# Designing a minibinder for an anti-sigma regulatory factor

The target is an anti-sigma regulatory factor (Ser/Thr protein kinase) from Selenomonadaceae.

Target sequence: MYKELITAAKVENLAAVNDFVEGLLADTDCSSKTQMQIELVVEEIFVNIASYAYGGGEGEAILRGRILEAPLGLELIFMDKGAPYDPLARTDPDVNAAMEDRGIGGLGIFLVKKNVDAIKYAYQDGQNILSICKYF

Starting binder: DDEEEEYDEEEVEEIFEKMEEEDNDLESIREKLRKLRLLLAYLRKELAKSDDDKAKEILKSIERAEFFVEFYRIEMLDLFEEED

Co-folded model of the target and the binder:
Amino acid sequence: MYKELITAAKVENLAAVNDFVEGLLADTDCSSKTQMQIELVVEEIFVNIASYAYGGGEGEAILRGRILEAPLGLELIFMDKGAPYDPLARTDPDVNAAMEDRGIGGLGIFLVKKNVDAIKYAYQDGQNILSICKYF
Amino acid sequence: DDEEEEYDEEEVEEIFEKMEEEDNDLESIREKLRKLRLLLAYLRKELAKSDDDKAKEILKSIERAEFFVEFYRIEMLDLFEEED
């Protein structure tokens, strides 16, 4: 069963995103370290969507989350209808399209990868879909 | 319902002065990153509206904020490894 948040893809809405994630974790025995790792990962992913998915335009980010069983953990799915952008392919030569805001600062996605147990990107039906899993 | 963030020149400089302070815990770094990201969102909107005379100063502030974001990402990775 997924819980869902729909919010404008703007950095100013990061607090609402954090509240959503904290709500998913509230009834779990997730450690403080693991919760911090999840929140930092979420912040990097959401800020990336807010910064790049819609260019200078407006759009939404859709988050879905659930608690996994066996093993216990969290699954989060981030979706947007912006331009295709695969954060896992940072060395993508498409830098010719938006050089100044592409491929710079690859440490954000590196931090995400270091702090999750699984990460997957897909572009389907006009949507960027990024899923992560973190086991407790 | 989000609030528009606006910054005058004094507020921008105060943010950067705080980025020069040395902090070693994850929560303080997370707060610095939050402030930098909000500042960057504001500066990028201002850059899009600016004419040529203001754009140069805005770009300098953007570059400085981006430097601090990368710096604090490195600090955060190091601290997670220390806690393991």
């Amino acid at each position: 069963m997924y819980k869902e948040l729909i919010t404008a893809a703007k950095v100013e809405n990061l607090a609402a995103v954090n509240d959503f994630v904290e709500g998913l974790l509230a009834d779990t025995d997730c450690s403080s370290k693991t919760q911090m790792q999840i929140e930092l990962v979420v912040e990097e992913i959401f800020v990336n969507i807010a910064s790049y998915a819609y260019g200078g335009g407006e759009g939404e980010a859709i988050l879905r989350g659930r608690i996994l069983e066996a093993p216990l953990g969290l699954e989060l799915i981030f979706m947007d209808k912006g331009a295709p952008y695969d954060p896992l392919a940072r060395t993508d030569p498409d830098v010719n399209a938006a050089m100044e805001d592409r491929g710079i600062g690859g440490l954000g996605i590196f931090l995400v990868k270091k702090n999750v147990d699984a990460i997957k990107y897909a572009y389907q039906d006009g949507q960027n879909i990024l899923s992560i899993c973190k086991y407790f | 319902d989000d609030e528009e963030e606006e910054y005058d020149e004094e507020e921008v400089e105060e943010i950067f002065e705080k980025m020069e302070e040395e902090d070693n815990d994850l929560e303080s770094i997370r707060e610095k990153l939050r402030k930098l990201r909000l500042l960057l969102a504001y500066l990028r909107k201002e850059l899009a509206k600016s004419d040529d005379d203001k754009a140069k100063e805005i770009l300098k502030s953007i570059e400085r904020a981006e430097f601090f974001v990368e710096f604090y990402r490195i600090e955060m990775l190091d601290l997670f490894e220390e806690e393991d």

Every structure and outcome here reflects a computed view of the interface, and none is a laboratory measurement.

## F71K + F80L

Would F71K + F80L mature the starting binder's affinity?

Result: Yes, predicted affinity improves.

In the binder's third helix, F80 lies against target M36, Q37 and L40, whereas the smaller leucine packs only on L40. Position 71 makes no steady contact with either side chain. Leucine may fit more comfortably, but the contacts do not explain the gain. This mutant becomes the template, the best design so far.

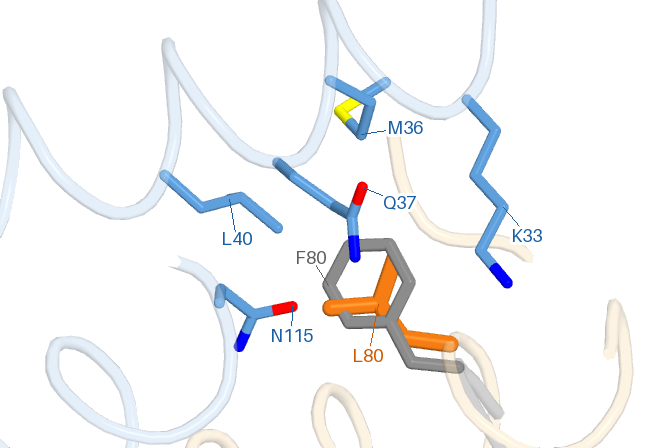
F80L near target M36, Q37 and L40, with the old side chain gray, the new one orange and target residues blue. These views use one predicted model apiece and draw its polar contacts as dashes; a bond that most other predictions lack is treated as absent in the text.

## K45R + F67W + I74L

Does K45R + F67W + I74L damage binding to the target?

Result: It doesn't; modelled binding improves.

In the second helix, K45 has no steady partner, but arginine forms a salt bridge with target E12. Near the binder's N terminus, E4 now pairs with target K10, and E5 makes a backbone hydrogen bond to E12. In the third helix, L74 packs on target L107 as isoleucine did, and position 67 remains out of steady contact. The new polar links plausibly help, and all three mutations join the template.

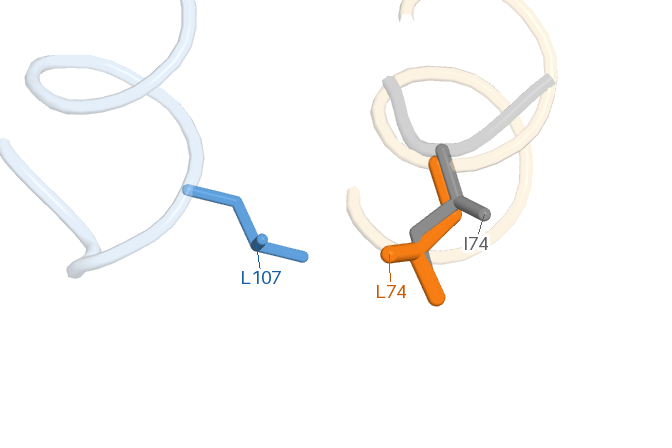
I74L beside target L107.

## E3G + R37K + E83W

Which should bind more tightly, E3G + R37K + E83W or the template?

Result: The mutant, according to the prediction.

In the binder's tail, E83 packs only on target K33. Tryptophan spreads across S32, K33 and M36 and adds a backbone hydrogen bond to K33, making its broad ring the likeliest contributor. In the second helix, K37 preserves arginine's salt bridge to target E44 and packing on V47. Position 3 only grazes target E12 either way. This mutant is the new template.

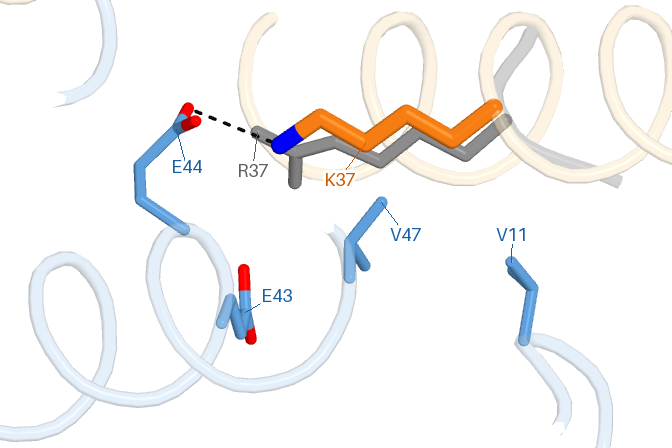
R37K among target V11, E43, E44 and V47.

## E4Q + R30L + E81M

Does E4Q + R30L + E81M undermine what the template does well?

Result: Yes, predicted binding falls sharply.

Neutral Q4 loses the salt bridge to target K10. In the second helix, L30 still packs on target E39 and L40 but gives up arginine's salt bridges to E39 and E43. M81 loses a faint contact with target K114. Binder R34 picks up E39, yet binder L74, M76 and L80 each shed some hydrophobic packing. The losses may add up, with none isolated as the cause. The template stays.

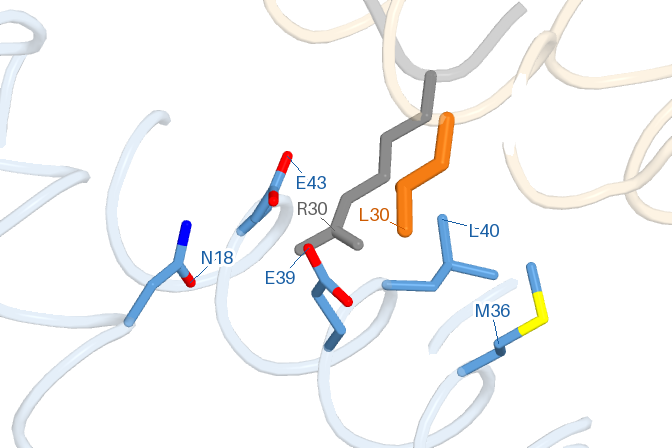
R30L near target M36, E39, L40 and E43.

## R30M + A48R

Would R30M + A48R disrupt binding?

Result: No, modelled binding looks undisturbed.

Methionine also forfeits R30's salt bridges, but its flexible chain packs on target M36, E39 and L40, while binder R34 again pairs with E39. Farther along that helix, R48 reaches target G56, where alanine had no steady contact. A charge at position 30 therefore appears dispensable. With no gain, the template is kept.

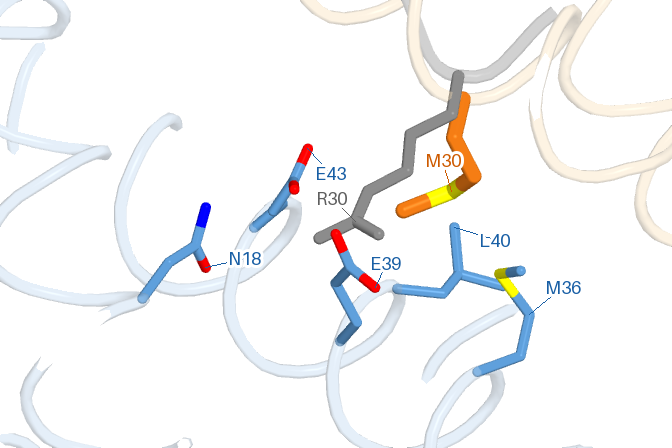
R30M beside target M36, E39, L40 and E43.

## E5I + L77K

Would E5I + L77K count as affinity maturation?

Result: No, predicted affinity stays flat.

Binder I5 keeps both the packing and the backbone hydrogen bond to target E12, a bond that needs no particular side chain. In the third helix, K77 retains leucine's contacts with target F110 and L111 and trades K114 for V95. Lysine's long hydrocarbon stem probably stands in for leucine. Neither mutation is carried forward.

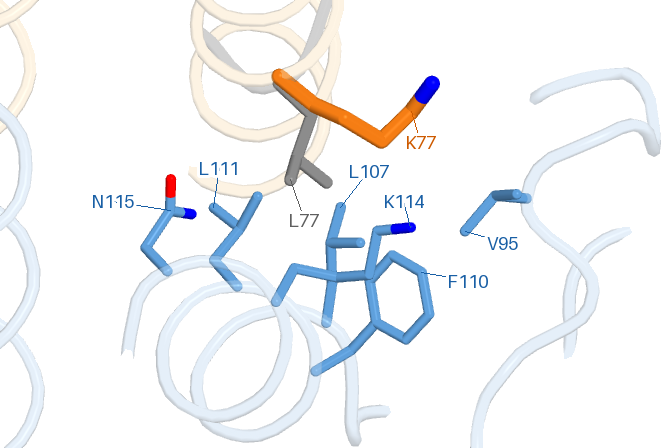
L77K among target V95, F110, L111 and K114.

## D8T + A48R

Is D8T + A48R harmful to binding?

Result: It isn't; computed binding is stable.

Binder loop position 8 has no steady partner as aspartate or threonine. R48 again reaches target G56, but glycine offers it no charge and little surface. Binder D84 loses its salt bridge to target K33 at no evident net cost. The template is unchanged.

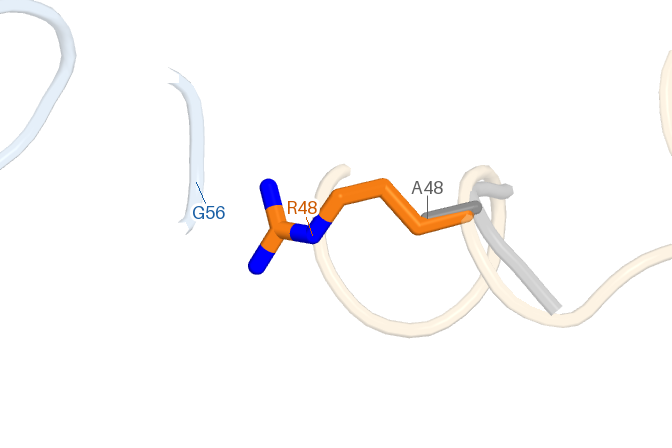
A48R next to target G56.

## R44I + L80P

Between R44I + L80P and the template, which should bind more tightly?

Result: The template, by a wide predicted margin.

The mutant has no reliable pose, so only the old contacts guide us. Binder R44 hydrogen-bonds to target Y52, which isoleucine's side chain cannot do. Binder L80 packs on target L40 and makes a backbone hydrogen bond to K33, and proline could distort this stretch of helix. Either mutation may be responsible, and both are dropped.

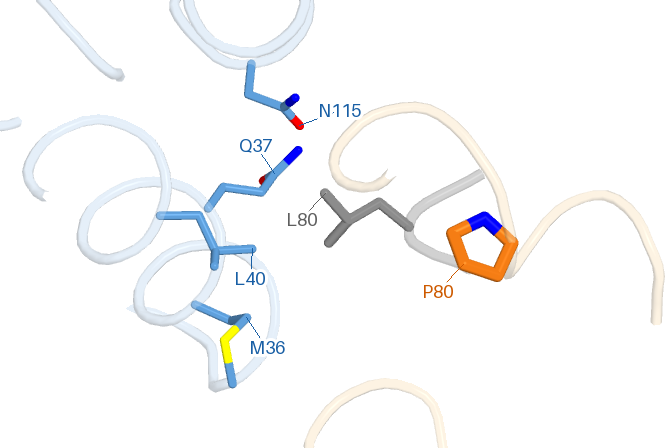
L80P near target M36, Q37 and L40, with the mutant laid onto the template's pose.

## E4D + E63A

Does E4D + E63A weaken the template's hold?

Result: No, the mutant keeps pace in the prediction.

The shorter D4 preserves the salt bridge to target K10, though it loses glutamate's packing and sits near the like charge of target E12. Position 63, in the third helix, has no steady contact before or after. Either acid seems adequate at position 4, and the template stands.

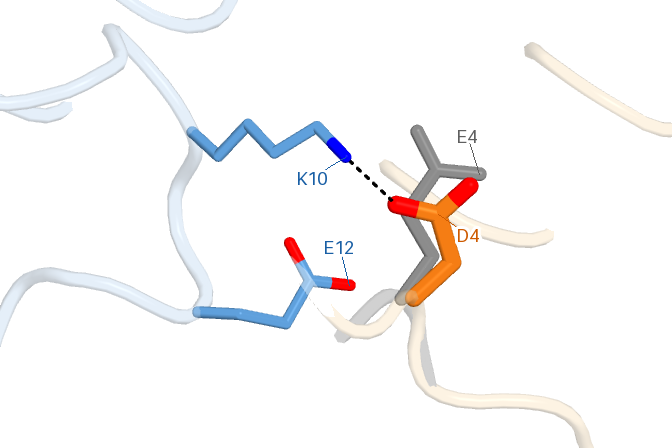
E4D with target K10 and E12.

## K37Y + L80F + W83E

Would K37Y + L80F + W83E disturb binding?

Result: Yes, modelled binding is severely disrupted.

Binder Y37 still packs on target V47 but replaces the salt bridge to target E44 with a hydrogen bond. F80 regains target M36 and Q37 while losing the backbone bond to K33. E83 merely brushes K33, abandoning the surface that tryptophan covered. Lost charge pairing and lost tail packing may both contribute. The template is retained.

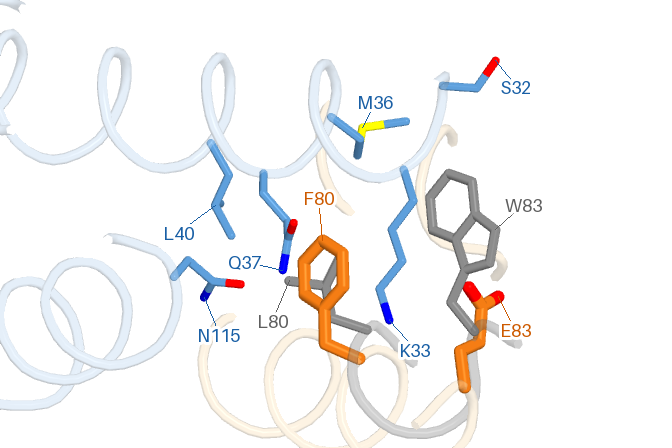
L80F and W83E near target S32, K33, M36, Q37 and L40.

## E70K + E81R + D84P

Does E70K + E81R + D84P mature affinity?

Result: No, computed affinity is about the same.

In the third helix, E70 hydrogen-bonds to the backbone of target G105. Lysine bonds to the backbone of M99 instead and still packs on L107, so this loop seems to accommodate either charge. R81 loses the faint touch on target K114, and P84 gives up the salt bridge to K33. None of the three is adopted.

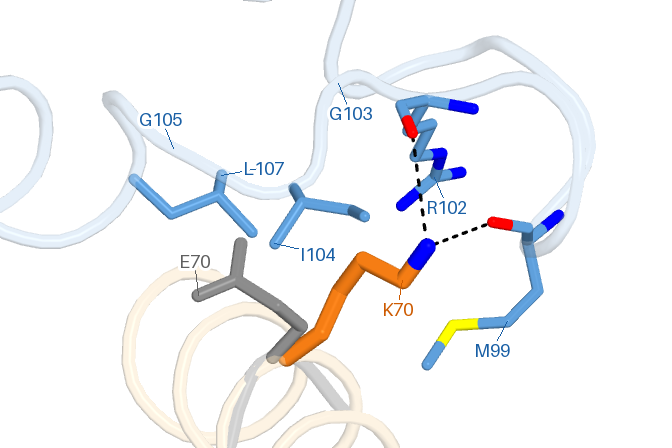
E70K beside target M99, G105 and L107.

## E5I + R30M

Does binding suffer with E5I + R30M?

Result: It doesn't; predicted binding holds steady.

Binder I5 again keeps the backbone bond to target E12. M30 exchanges arginine's salt bridges for packing along target M36, E39, L40 and E43. Binder R34 pairs with E39 and binder D1 with target K10, perhaps compensating. The template remains in place.

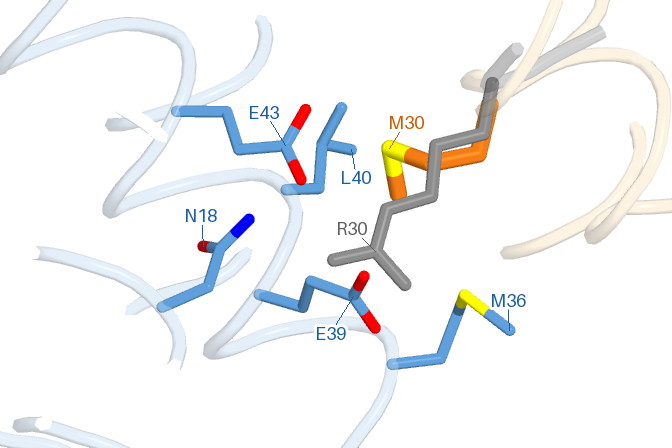
R30M against target M36, E39, L40 and E43.

## K37R + W83E

Which is expected to bind more tightly, K37R + W83E or the template?

Result: The template, as the mutant is predicted to be weaker.

Binder R37 keeps its contacts with target E44 and V47 and even adds a salt bridge to E43. E83, however, loses tryptophan's packing and backbone bond, and binder L80 loses its own bond to target K33. Since position 37 gives up no contacts, the tail is the likelier cause. Both reversions are discarded.

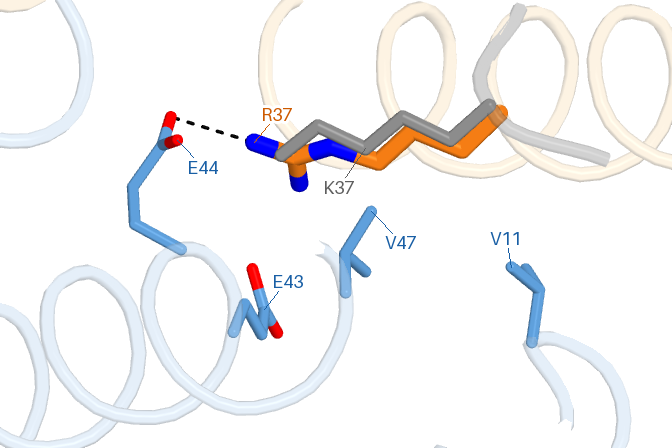
K37R near target E43, E44 and V47.

## E4D + A48R + R64E

Does E4D + A48R + R64E undercut the template?

Result: No, modelled binding keeps level.

Binder D4 again holds target K10 while lying close to E12, and R48 again rests on target G56. The charge reversal at position 64, in the third helix, involves no steady contact, which may be why it is tolerated. The template carries on.

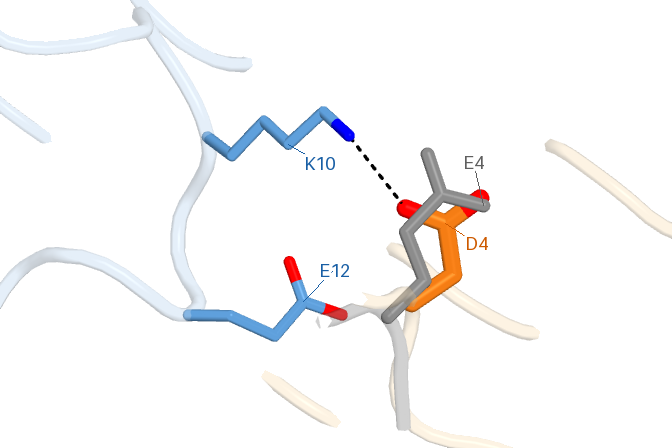
E4D beside target K10 and E12.

## L38E + R73A

Would L38E + R73A interfere with binding?

Result: Yes, predicted binding deteriorates greatly.

No trustworthy pose emerges. In the template, second-helix L38 packs on target V11 and E12, so glutamate would bring a negative charge beside a hydrophobic residue and another acid. Third-helix R73 pairs with target E44 and packs on L107 and G108, roles that alanine is too short and uncharged to fill. Either could explain the loss, and neither is kept.

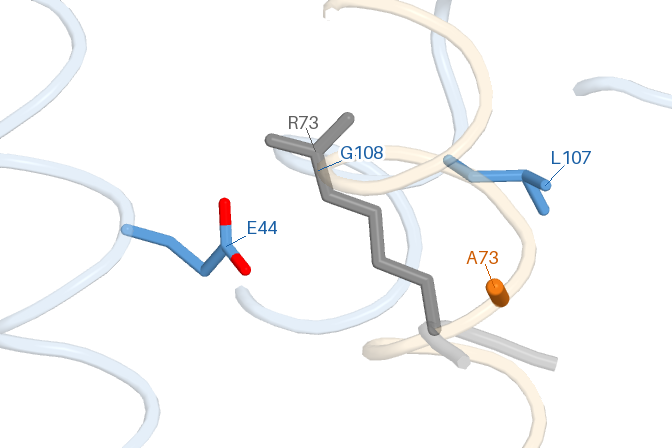
R73A near target E44, L107 and G108, with the mutant laid onto the template's pose.

## E81P + W83R + D84E

Is E81P + W83R + D84E an affinity-maturing change?

Result: No, it heavily erodes predicted affinity.

Binder R83 leaves target S32, K33 and M36 and only grazes D117. P81 now packs on K33, but E84 loses aspartate's salt bridge to it and L80 loses its backbone bond. The tail appears to rearrange, perhaps through both proline's rigidity and the missing tryptophan. The template is not replaced.

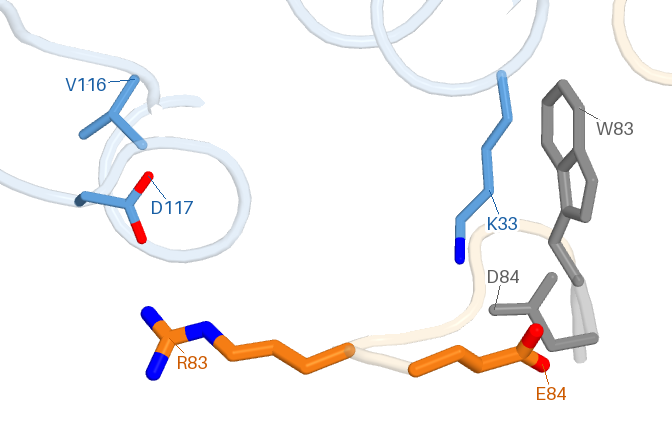
W83R and D84E with target K33, V116 and D117, with the old binder laid onto the new pose.

## What the target wants from a binder

The best design carries E3G + R37K + K45R + F67W + F71K + I74L + F80L + E83W. It has a confidently modelled interface and is predicted to bind far better than the starting binder.

Final binder: DDGEEEYDEEEVEEIFEKMEEEDNDLESIREKLRKLKLLLAYLRRELAKSDDDKAKEILKSIERAEWFVEKYRLEMLDLLEEWD

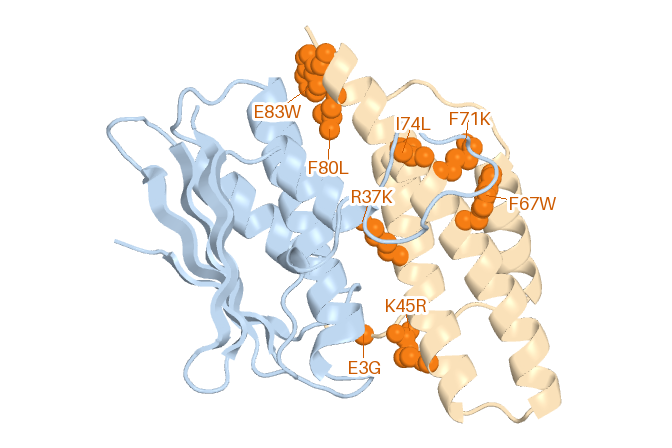
The final complex, with the target pale blue, the binder pale orange and side chains that differ from the start as orange spheres.

The predictions favor positive side chains facing the target's acids: binder K37 and R73 at target E44, and R45 at E12. They also favor an acid at binder position 4 for target K10, and retain binder R44's hydrogen bond to Y52.

Hydrophobic packing complements these links, with binder L38 on target V11, L74 on L107, M76 and L80 on L40, and L77 on F110 and L111. Tryptophan at 83, covering target S32, K33 and M36, has the most consistent support, since every mutant that removes it fares worse. Binder positions 5, 8, 48, 63, 64, 70 and 77 tolerate the substitutions tried, and position 30 accepts methionine.

Because mutations come in groups, individual effects remain inferences. With that caution, the predictions favor avoiding proline at 80 or 81, an acid at 38, a charged replacement for W83, and loss of the charge at 4, 37, 44 or 73.